Side-chain replacements in an antibody Fv directed at a Fusobacterium acylphosphatase

The antibody covers a surface of Fusobacterium acylphosphatase made up of a helix bearing aromatic and basic side chains, neighbouring loops that contain glycine, proline and tyrosine, and the tyrosine that ends the chain. All structures here are predicted, and every change in binding is computed from them rather than measured.

Target sequence: MKTYHYIVSGKVQGVGYRFCVGYKLKKLEMRGIIRNLDSGDVEIYLQGEEKKIKDCERYIKLGSPYGKVSNIKKEIVDIKEFSKFNIEY

Starting antibody: VH: QVQLQESGPGLVKPSETLSLTCTVSGFSITKSGLHWVRQAPGKGLEWLGVIYWVEMPFYNTPFTSRLTISVDTSKNQFSLKLSSVTAADTAVYYCARATSAGLLHWGQGTLVTVSS VL: EIVLTQSPDFQSVTPKEKVTITCRASQSVRKNLHWYQQKPDQSPKLLIKHATTLESGIPSRFSGSGSGTDFTLTINSLEAEDAATYYCQQRINYPLTFGQGTKLEIK

Predicted starting complex, target first:
């Protein structure tokens, strides 16, 4: 199973980032998880239809109204399949 | 100049729906996170929920079954509906807009009393 | 849900005194802790953002400190107009939560 892994840096905690991005990823019927890291970054594991990845990445970059994404590290990993998209708080 | 103003009935009967509107100006309602906060008489502030980008609501846990927040972009308004109200829902209701930090812009508040 | 506990609940104070209000979070909120002032019959007003940064237009007698779970709001020389209720608020996680409030009154 191809899984996209993102580490998102910037003003991304305390600004509604996980909710706004997670909401859009759920609407696109993606699977995975989004969570805060102790570093101040946000971590995303993303699975689903390959044709939707570009749209997902647009939302990951957009974030939330008052957040600011400064960097995204992306890689492809092989991990277990998620059954839904989870927003971890 | 950012402004928010609450409006709606000051008195609502028990079991009915409390309905309030916040009229906004000075910012893009479609690209904002818009909040409702209430304060029962003599009590502290209670966060009710937010709506992002017109369509993404998040409701505080006690209210998930009763609360609806929605946006009317043509009128520059967002609204609160709270169903099945009781006397415990008597409060001053505030609309607010967050920045990248806290809730910077607040309406003046409107008192809603739930009474027979 | 993150619980914020303020101390004290109430304090009677004399003008020109230094006043300290604390806020303790049940889990780390890092720097995502904001302070509000609410005068009688008024809307809350944002005083301090991100634990330590004064909002524009707030007098320099106000200051904030802390990170993680323990935070302090300080008024270095109290003025009569500072009689109000003060709330801390976290925005790191949903639901957003407020402290229970600290009421300051003038002796």
């Amino acid at each position: 199973m191809k899984t996209y892994h993102y580490i998102v840096s910037g003003k991304v905690q305390g600004v509604g980032y996980r909710f706004c991005v997670g909401y859009k990823l759920k609407k696109l019927e993606m699977r995975g998880i989004i969570r805060n890291l102790d570093s101040g970054d946000v971590e995303i594991y993303l699975q689903g239809e390959e044709k939707k990845i570009k749209d997902c990445e647009r939302y990951i970059k957009l974030g939330s109204p008052y957040g600011k994404v400064s960097n995204i590290k992306k890689e492809i990993v092989d991990i277990k399949e998620f059954s839904k998209f989870n927003i971890e708080y | 100049q950012v402004q928010l103003q609450e409006s709606g009935p000051g008195l609502v009967k028990p079991s009915e729906t409390l309905s309030l509107t916040c009229t906004v100006s000075g910012f893009s309602i479609t690209k904002s996170g818009l909040h409702w906060v209430r304060q029962a008489p003599g009590k502290g502030l209670e966060w009710l929920g937010v709506i992002y980008w017109v369509e993404m609501p998040f409701y505080n846990t006690p209210f998930t079954s009763r609360l609806t927040i929605s946006v009317d972009t043509s009128k520059n308004q967002f609204s609160l509906k709270l169903s099945s109200v009781t006397a415990a829902d008597t409060a001053v209701y505030y609309c607010a807009r967050a920045t990248s930090a806290g809730l910077l812009h607040w309406g003046q508040g409107t008192l809603v009393t739930v009474s027979s | 849900e993150i619980v914020l506990t303020q101390s004290p609940d109430f304090q009677s104070v004399t003008p020109k005194e230094k006043v300290t209000i604390t806020c303790r979070a049940s889990q780390s909120v890092r720097k995502n802790l904001h302070w509000y002032q609410q005068k009688p019959d008024q809307s809350p007003k944002l005083l301090i953002k991100h634990a330590t940064t004064l909002e524009s237009g707030i007098p320099s007698r106000f200051s904030g400190s802390g990170s993680g779970t323990d935070f302090t709001l300080t008024i270095n020389s109290l003025e009569a107009e500072d009689a109000a209720t003060y709330y801390c608020q976290q925005r790191i996680n949903y639901p957003l939560t407020f402290g229970q409030g600290t009421k300051l009154e003038i002796k």

Numbering is sequential along each chain. Antibody residues are marked heavy or light, and all others belong to the target. Each candidate is made from, and compared with, the best design so far, called the parent.

(1) Replacing R with N at light position 91, in CDR-L3, is predicted to weaken binding greatly. The arginine only grazes target G14 and V15, yet with asparagine the antibody cannot be placed reliably on the target. Such slight contact does not explain the loss, although the arginine may help to shape the binding loops. The parent is kept.

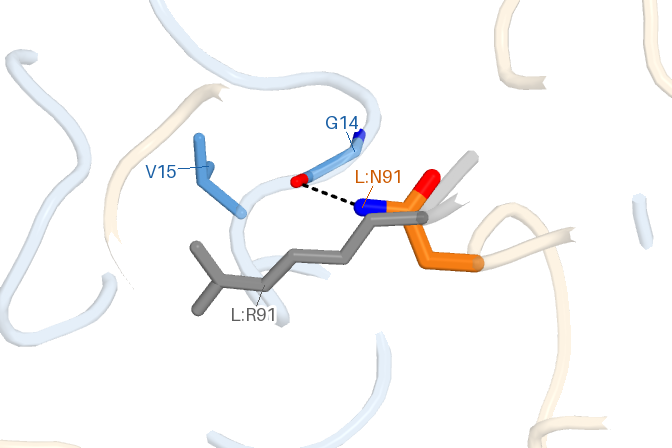
Light R to N at position 91 beside target G14 and V15, with the old side chain gray, the new one orange and target residues blue. Each close-up shows one of several predicted models, with close polar atoms joined by dashes; some don't hold up in repeat predictions, and the text doesn't count them.

(2) Replacing W with Y at heavy position 53, in CDR-H2, is predicted to strengthen binding greatly. Tryptophan lies against target C20 and the stretch from L62 to P65. Tyrosine preserves most of this packing and adds a hydrogen bond to the G63 backbone, while heavy P57 comes to rest on Y23. The gain plausibly comes from a ring that both covers the loop and engages its exposed main chain. This candidate becomes the parent.

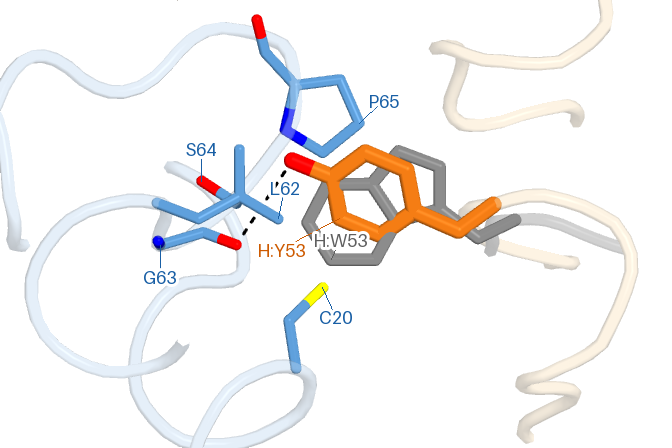
Heavy W to Y at position 53, with target C20 and L62 to P65.

(3) With I to Q at light position 92, in CDR-L3, predicted affinity is essentially unchanged. The isoleucine's contact with target Q13 disappears, but the hydrogen bond to R18 survives. That bond uses the antibody's backbone, which may be why a polar side chain can stand in for a hydrophobic one. The parent is kept.

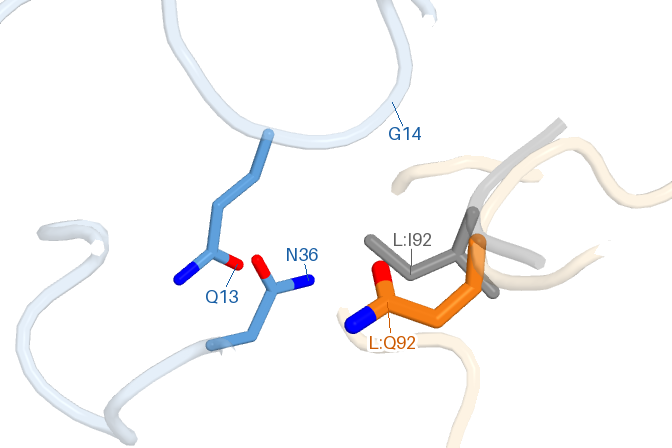
Light I to Q at position 92, with target Q13, G14 and N36.

(4) The candidate with Y to F at heavy position 52, in CDR-H2, performs like the parent in silico. Without its hydroxyl, the ring still meets target C20 and P65 but trades F19 for Y66. Nearby, the backbone of heavy G33 gains a hydrogen bond to Y66, while heavy R97 stops packing against that tyrosine. The hydroxyl appears dispensable, but the replacement is not adopted.

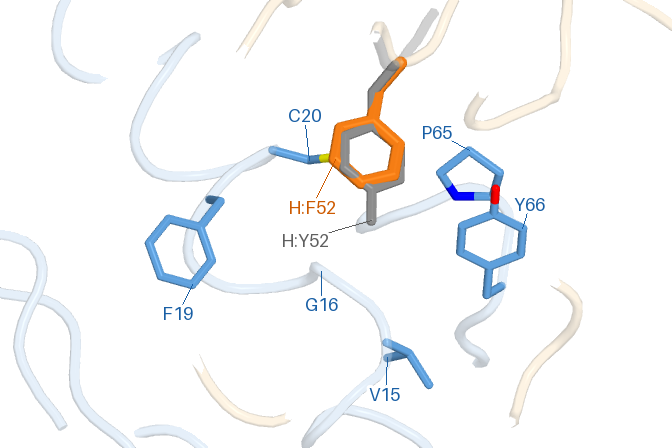
Heavy Y to F at position 52, near target F19, C20, P65 and Y66.

(5) The candidate with Y to W at heavy position 52 is far inferior by the score. Tryptophan retains target F19, C20 and P65 and also reaches V15, G16 and Y66. However, heavy Y53 loses its hydrogen bond to G63, heavy P57 leaves Y23, and heavy R97 no longer lies against Y66. The larger ring seems to win its contacts by displacing its neighbours, and it is discarded.

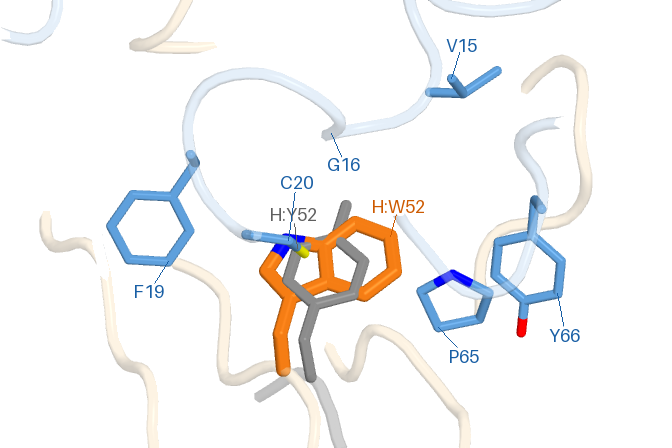
Heavy Y to W at position 52, with target V15, G16, F19, C20, P65 and Y66.

(6) Replacing R with Y at light position 30, in CDR-L1, leaves predicted binding about the same. Arginine forms a hydrogen bond with target Q13 and a salt bridge with D38, whereas tyrosine only hydrogen bonds to D38. The charge pair may be worth little, as is common where water competes for charged groups. The parent is retained.

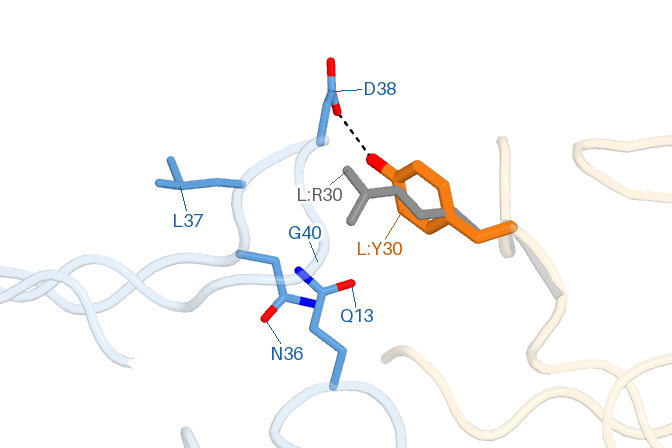
Light R to Y at position 30, near target Q13 and D38.

(7) With N to Y at light position 93, in CDR-L3, predicted affinity decreases sharply. Both side chains lie against target Y89, but tyrosine lacks the asparagine's hydrogen bond to R18. The bond from heavy Y53 to G63 also disappears, suggesting that bulk here disturbs the seating of both chains. Asparagine stays.

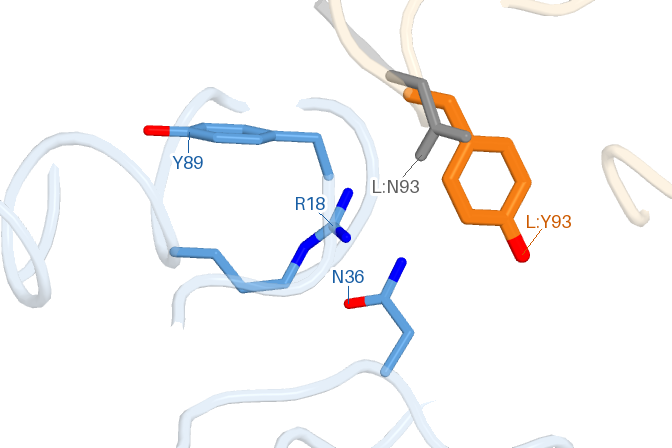
Light N to Y at position 93, with target R18, N36 and Y89.

(8) The candidate with A to G at heavy position 98, in CDR-H3, is expected to be a much weaker binder. Either residue makes only marginal contact with target Y66. Elsewhere, heavy Y52 and heavy M56 leave F19, heavy Y53 leaves C20, and heavy F58 gains Y23. These shifts do not clearly explain the loss, which may instead reflect the flexibility glycine gives a loop. Alanine stays.

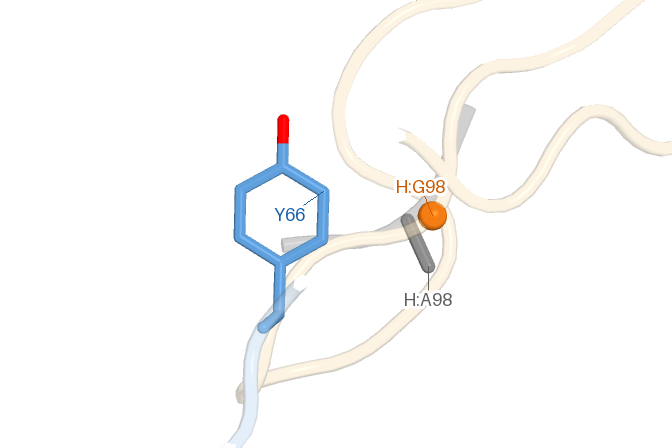
Heavy A to G at position 98, with target Y66.

(9) The candidate with G to R at heavy position 33, in CDR-H1, underperforms in silico by a wide margin. Glycine just brushes target P65 and Y66, and with arginine no dependable binding arrangement emerges. There is probably too little room for a long, charged side chain. The parent is kept.

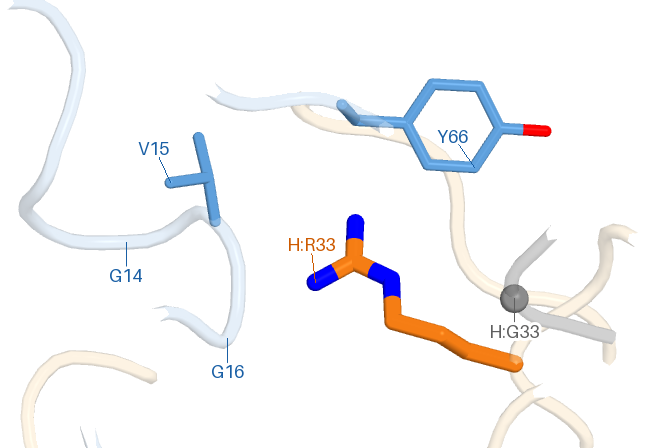
Heavy G to R at position 33, with target G14, V15, G16 and Y66.

(10) Replacing Y with M at heavy position 53 is predicted to weaken binding. Methionine holds on to target P65 alone, giving up C20, L62, S64 and the hydrogen bond to the G63 backbone. A new salt bridge from heavy E55 to K27 does not make up the difference. A flexible, nonpolar chain seems a poor substitute for a ring with a polar group, and tyrosine stays.

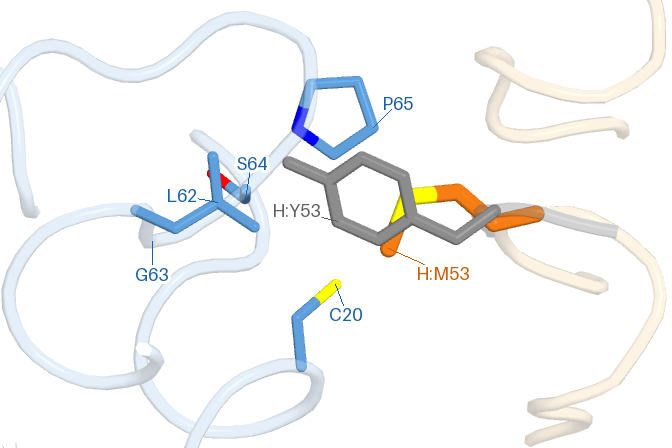
Heavy Y to M at position 53, with target C20 and L62 to P65.

(11) With N to F at light position 32, in CDR-L1, predicted affinity increases. Asparagine scarcely reaches target Q13 and G14, whereas phenylalanine rests against both. Glycine leaves the main chain accessible, which probably suits a flat ring. Light Q27 also gains Y89. The heavy chain shifts its contacts just as in candidate 8, so those shifts alone cannot decide the outcome. This candidate becomes the parent.

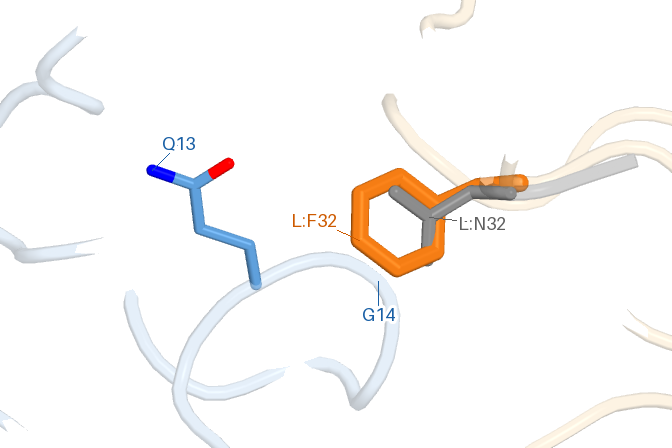
Light N to F at position 32, with target Q13 and G14.

(12) The candidate with N to D at light position 93 is about level with the parent by the score. In this parent the asparagine contacts only target Y89. Aspartate keeps that contact and adds a salt bridge to R18, while light Q27 loses Y89. Its similar size may be why it is tolerated where tyrosine is not, but the charge brings no net gain and is not carried forward.

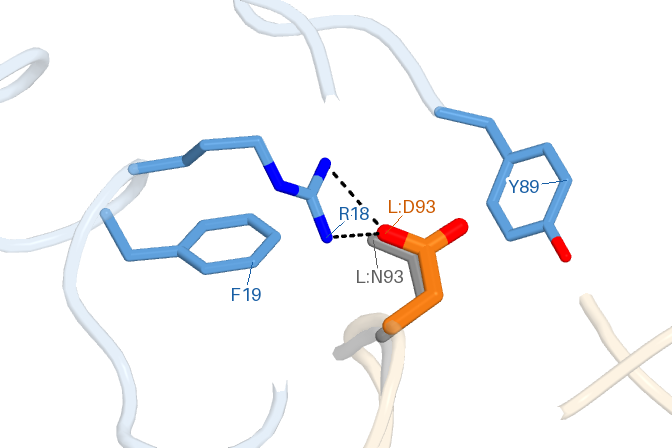
Light N to D at position 93, with target R18, F19 and Y89.

(13) Replacing Y with W at heavy position 53 is predicted to weaken binding greatly. The tyrosine now lies against target L62, S64 and P65, with its hydrogen bond directed to the S64 backbone. Tryptophan additionally touches C20 and G63 but makes no such bond. As in candidate 2, bonding to the loop appears to matter more than broad coverage. Tyrosine stays.

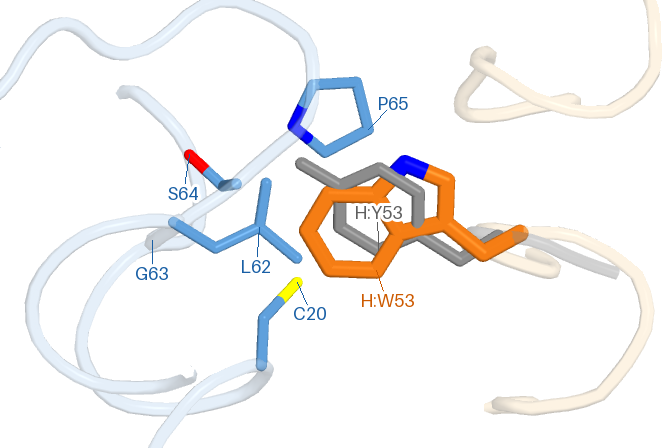
Heavy Y to W at position 53, with target C20 and L62 to P65.

(14) The candidate with Y to E at heavy position 52 outperforms the parent in silico. Glutamate meets target C20 and P65 as the tyrosine does, and forms no salt bridge with the target. The new contacts arise on the other chain, where light R91 settles against G14 and light N93 against F19. Since phenylalanine is neutral here and tryptophan costly, a slimmer side chain may let the antibody seat more closely. This candidate becomes the parent.

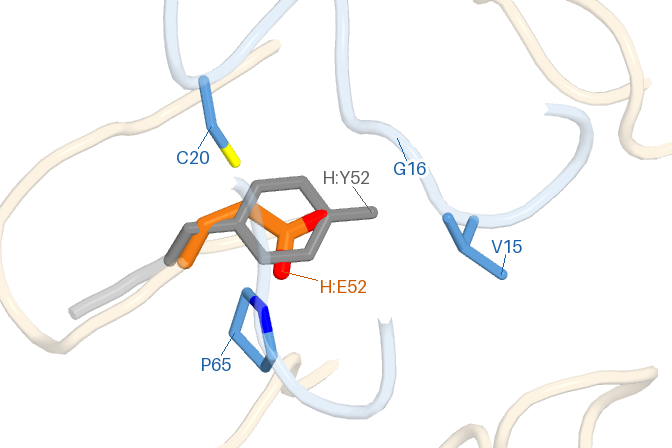
Heavy Y to E at position 52, with target V15, G16, C20 and P65.

(15) With M to Y at heavy position 56, in CDR-H2, predicted affinity decreases. Both residues lie along the target helix at C20, Y23 and K24, but with tyrosine the backbone of adjacent heavy E55 loses its hydrogen bond to Y23. Flexible methionine probably conforms to the helix in a way that a rigid ring cannot. The parent is kept.

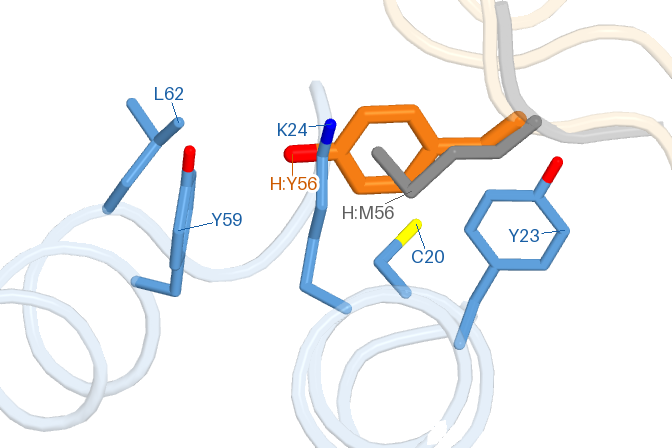
Heavy M to Y at position 56, near target C20, Y23 and K24.

(16) The candidate with Y to L at light position 94, in CDR-L3, is expected to be a weaker binder. Leucine touches target F19 as tyrosine does, although light N93 loses its own contact with that residue. A broad aromatic ring may complement the phenylalanine better than a branched aliphatic group. Tyrosine stays.

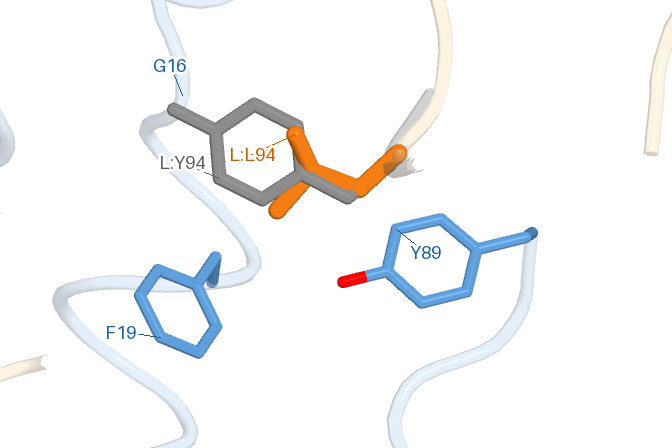
Light Y to L at position 94, with target G16, F19 and Y89.

(17) Replacing Q with E at light position 27, in CDR-L1, has little effect on predicted affinity. Glutamine leans on target Y89, whereas glutamate finds no lasting partner on the target, and light N93 again parts from F19. Neither contact seems essential, which suggests that the loss in candidate 16 stems from removing the ring itself. The parent is retained.

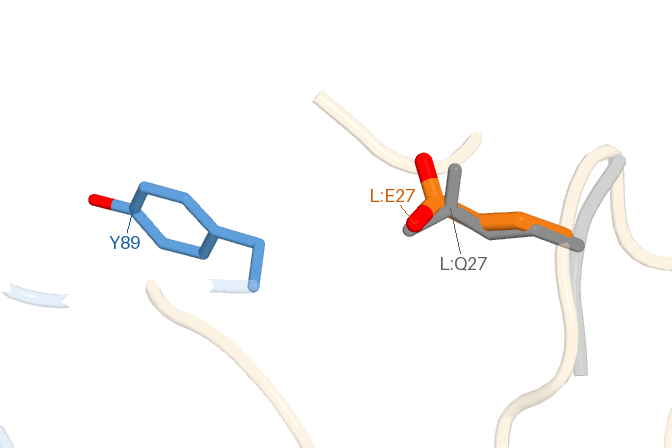
Light Q to E at position 27, with target Y89.

(18) The candidate with Y to W at heavy position 53, now beside heavy E52, roughly matches the parent in silico. Tryptophan covers target L62, S64 and P65 as tyrosine does, and it hydrogen bonds to the backbone of G63 in place of S64. Only heavy position 52 distinguishes this candidate from candidate 13, so the smaller neighbour may let the indole turn its NH toward the loop. With no gain, the parent is kept.

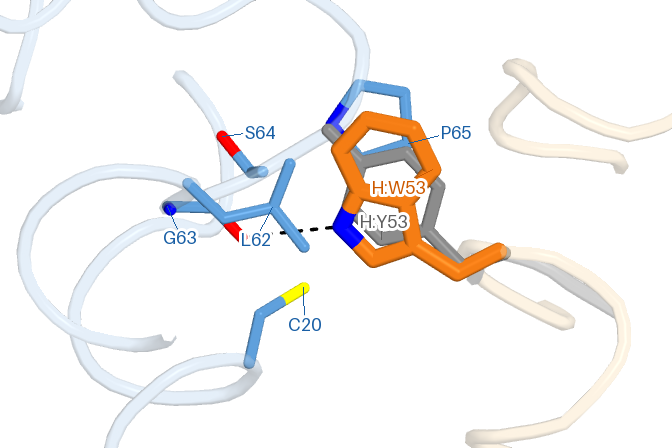
Heavy Y to W at position 53, with target C20 and L62 to P65.

The best design is candidate 14, which carries W to Y at heavy position 53, N to F at light position 32 and Y to E at heavy position 52. It is far superior to the starting antibody by the score, and its interface is predicted with confidence.

Final antibody: VH: QVQLQESGPGLVKPSETLSLTCTVSGFSITKSGLHWVRQAPGKGLEWLGVIEYVEMPFYNTPFTSRLTISVDTSKNQFSLKLSSVTAADTAVYYCARATSAGLLHWGQGTLVTVSS VL: EIVLTQSPDFQSVTPKEKVTITCRASQSVRKFLHWYQQKPDQSPKLLIKHATTLESGIPSRFSGSGSGTDFTLTINSLEAEDAATYYCQQRINYPLTFGQGTKLEIK

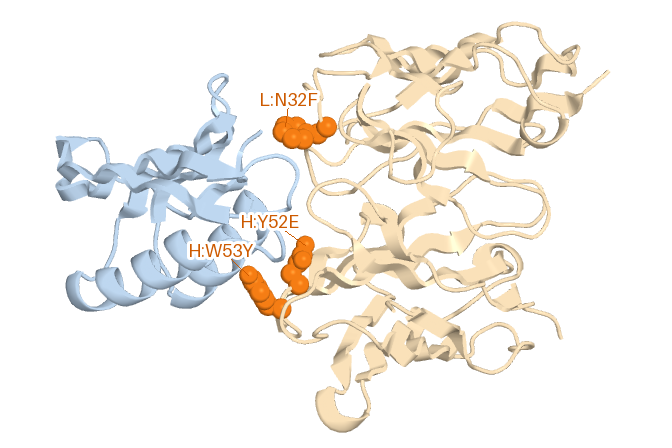
The final complex, with the target pale blue, the antibody pale orange and side chains that differ from the start as orange spheres.

Against this target, the predictions favor an interface carried largely by CDR-H2. Heavy position 53 does best with an aromatic side chain that covers L62, S64 and P65 and hydrogen bonds to the backbone there. Tyrosine does so in each parent that carries it, and tryptophan only beside heavy E52. That glutamate is preferred to the rings tried against C20 and P65. Along the helix, heavy position 56 favors flexible methionine over tyrosine, next to heavy E55 and its bonds to Y23 and K24.

On the light chain, the predictions favor aromatic rings at position 32, over Q13 and G14, and at position 94, against F19, with a compact asparagine or aspartate at position 93 near R18 and Y89. Light positions 27, 30 and 92 tolerate the replacements tried. They disfavor added bulk at heavy positions 33 and 52 and light position 93, as well as methionine at heavy position 53. Glycine at heavy position 98 and asparagine at light position 91 also carry large predicted costs, even though the residues they replace have little contact with the target.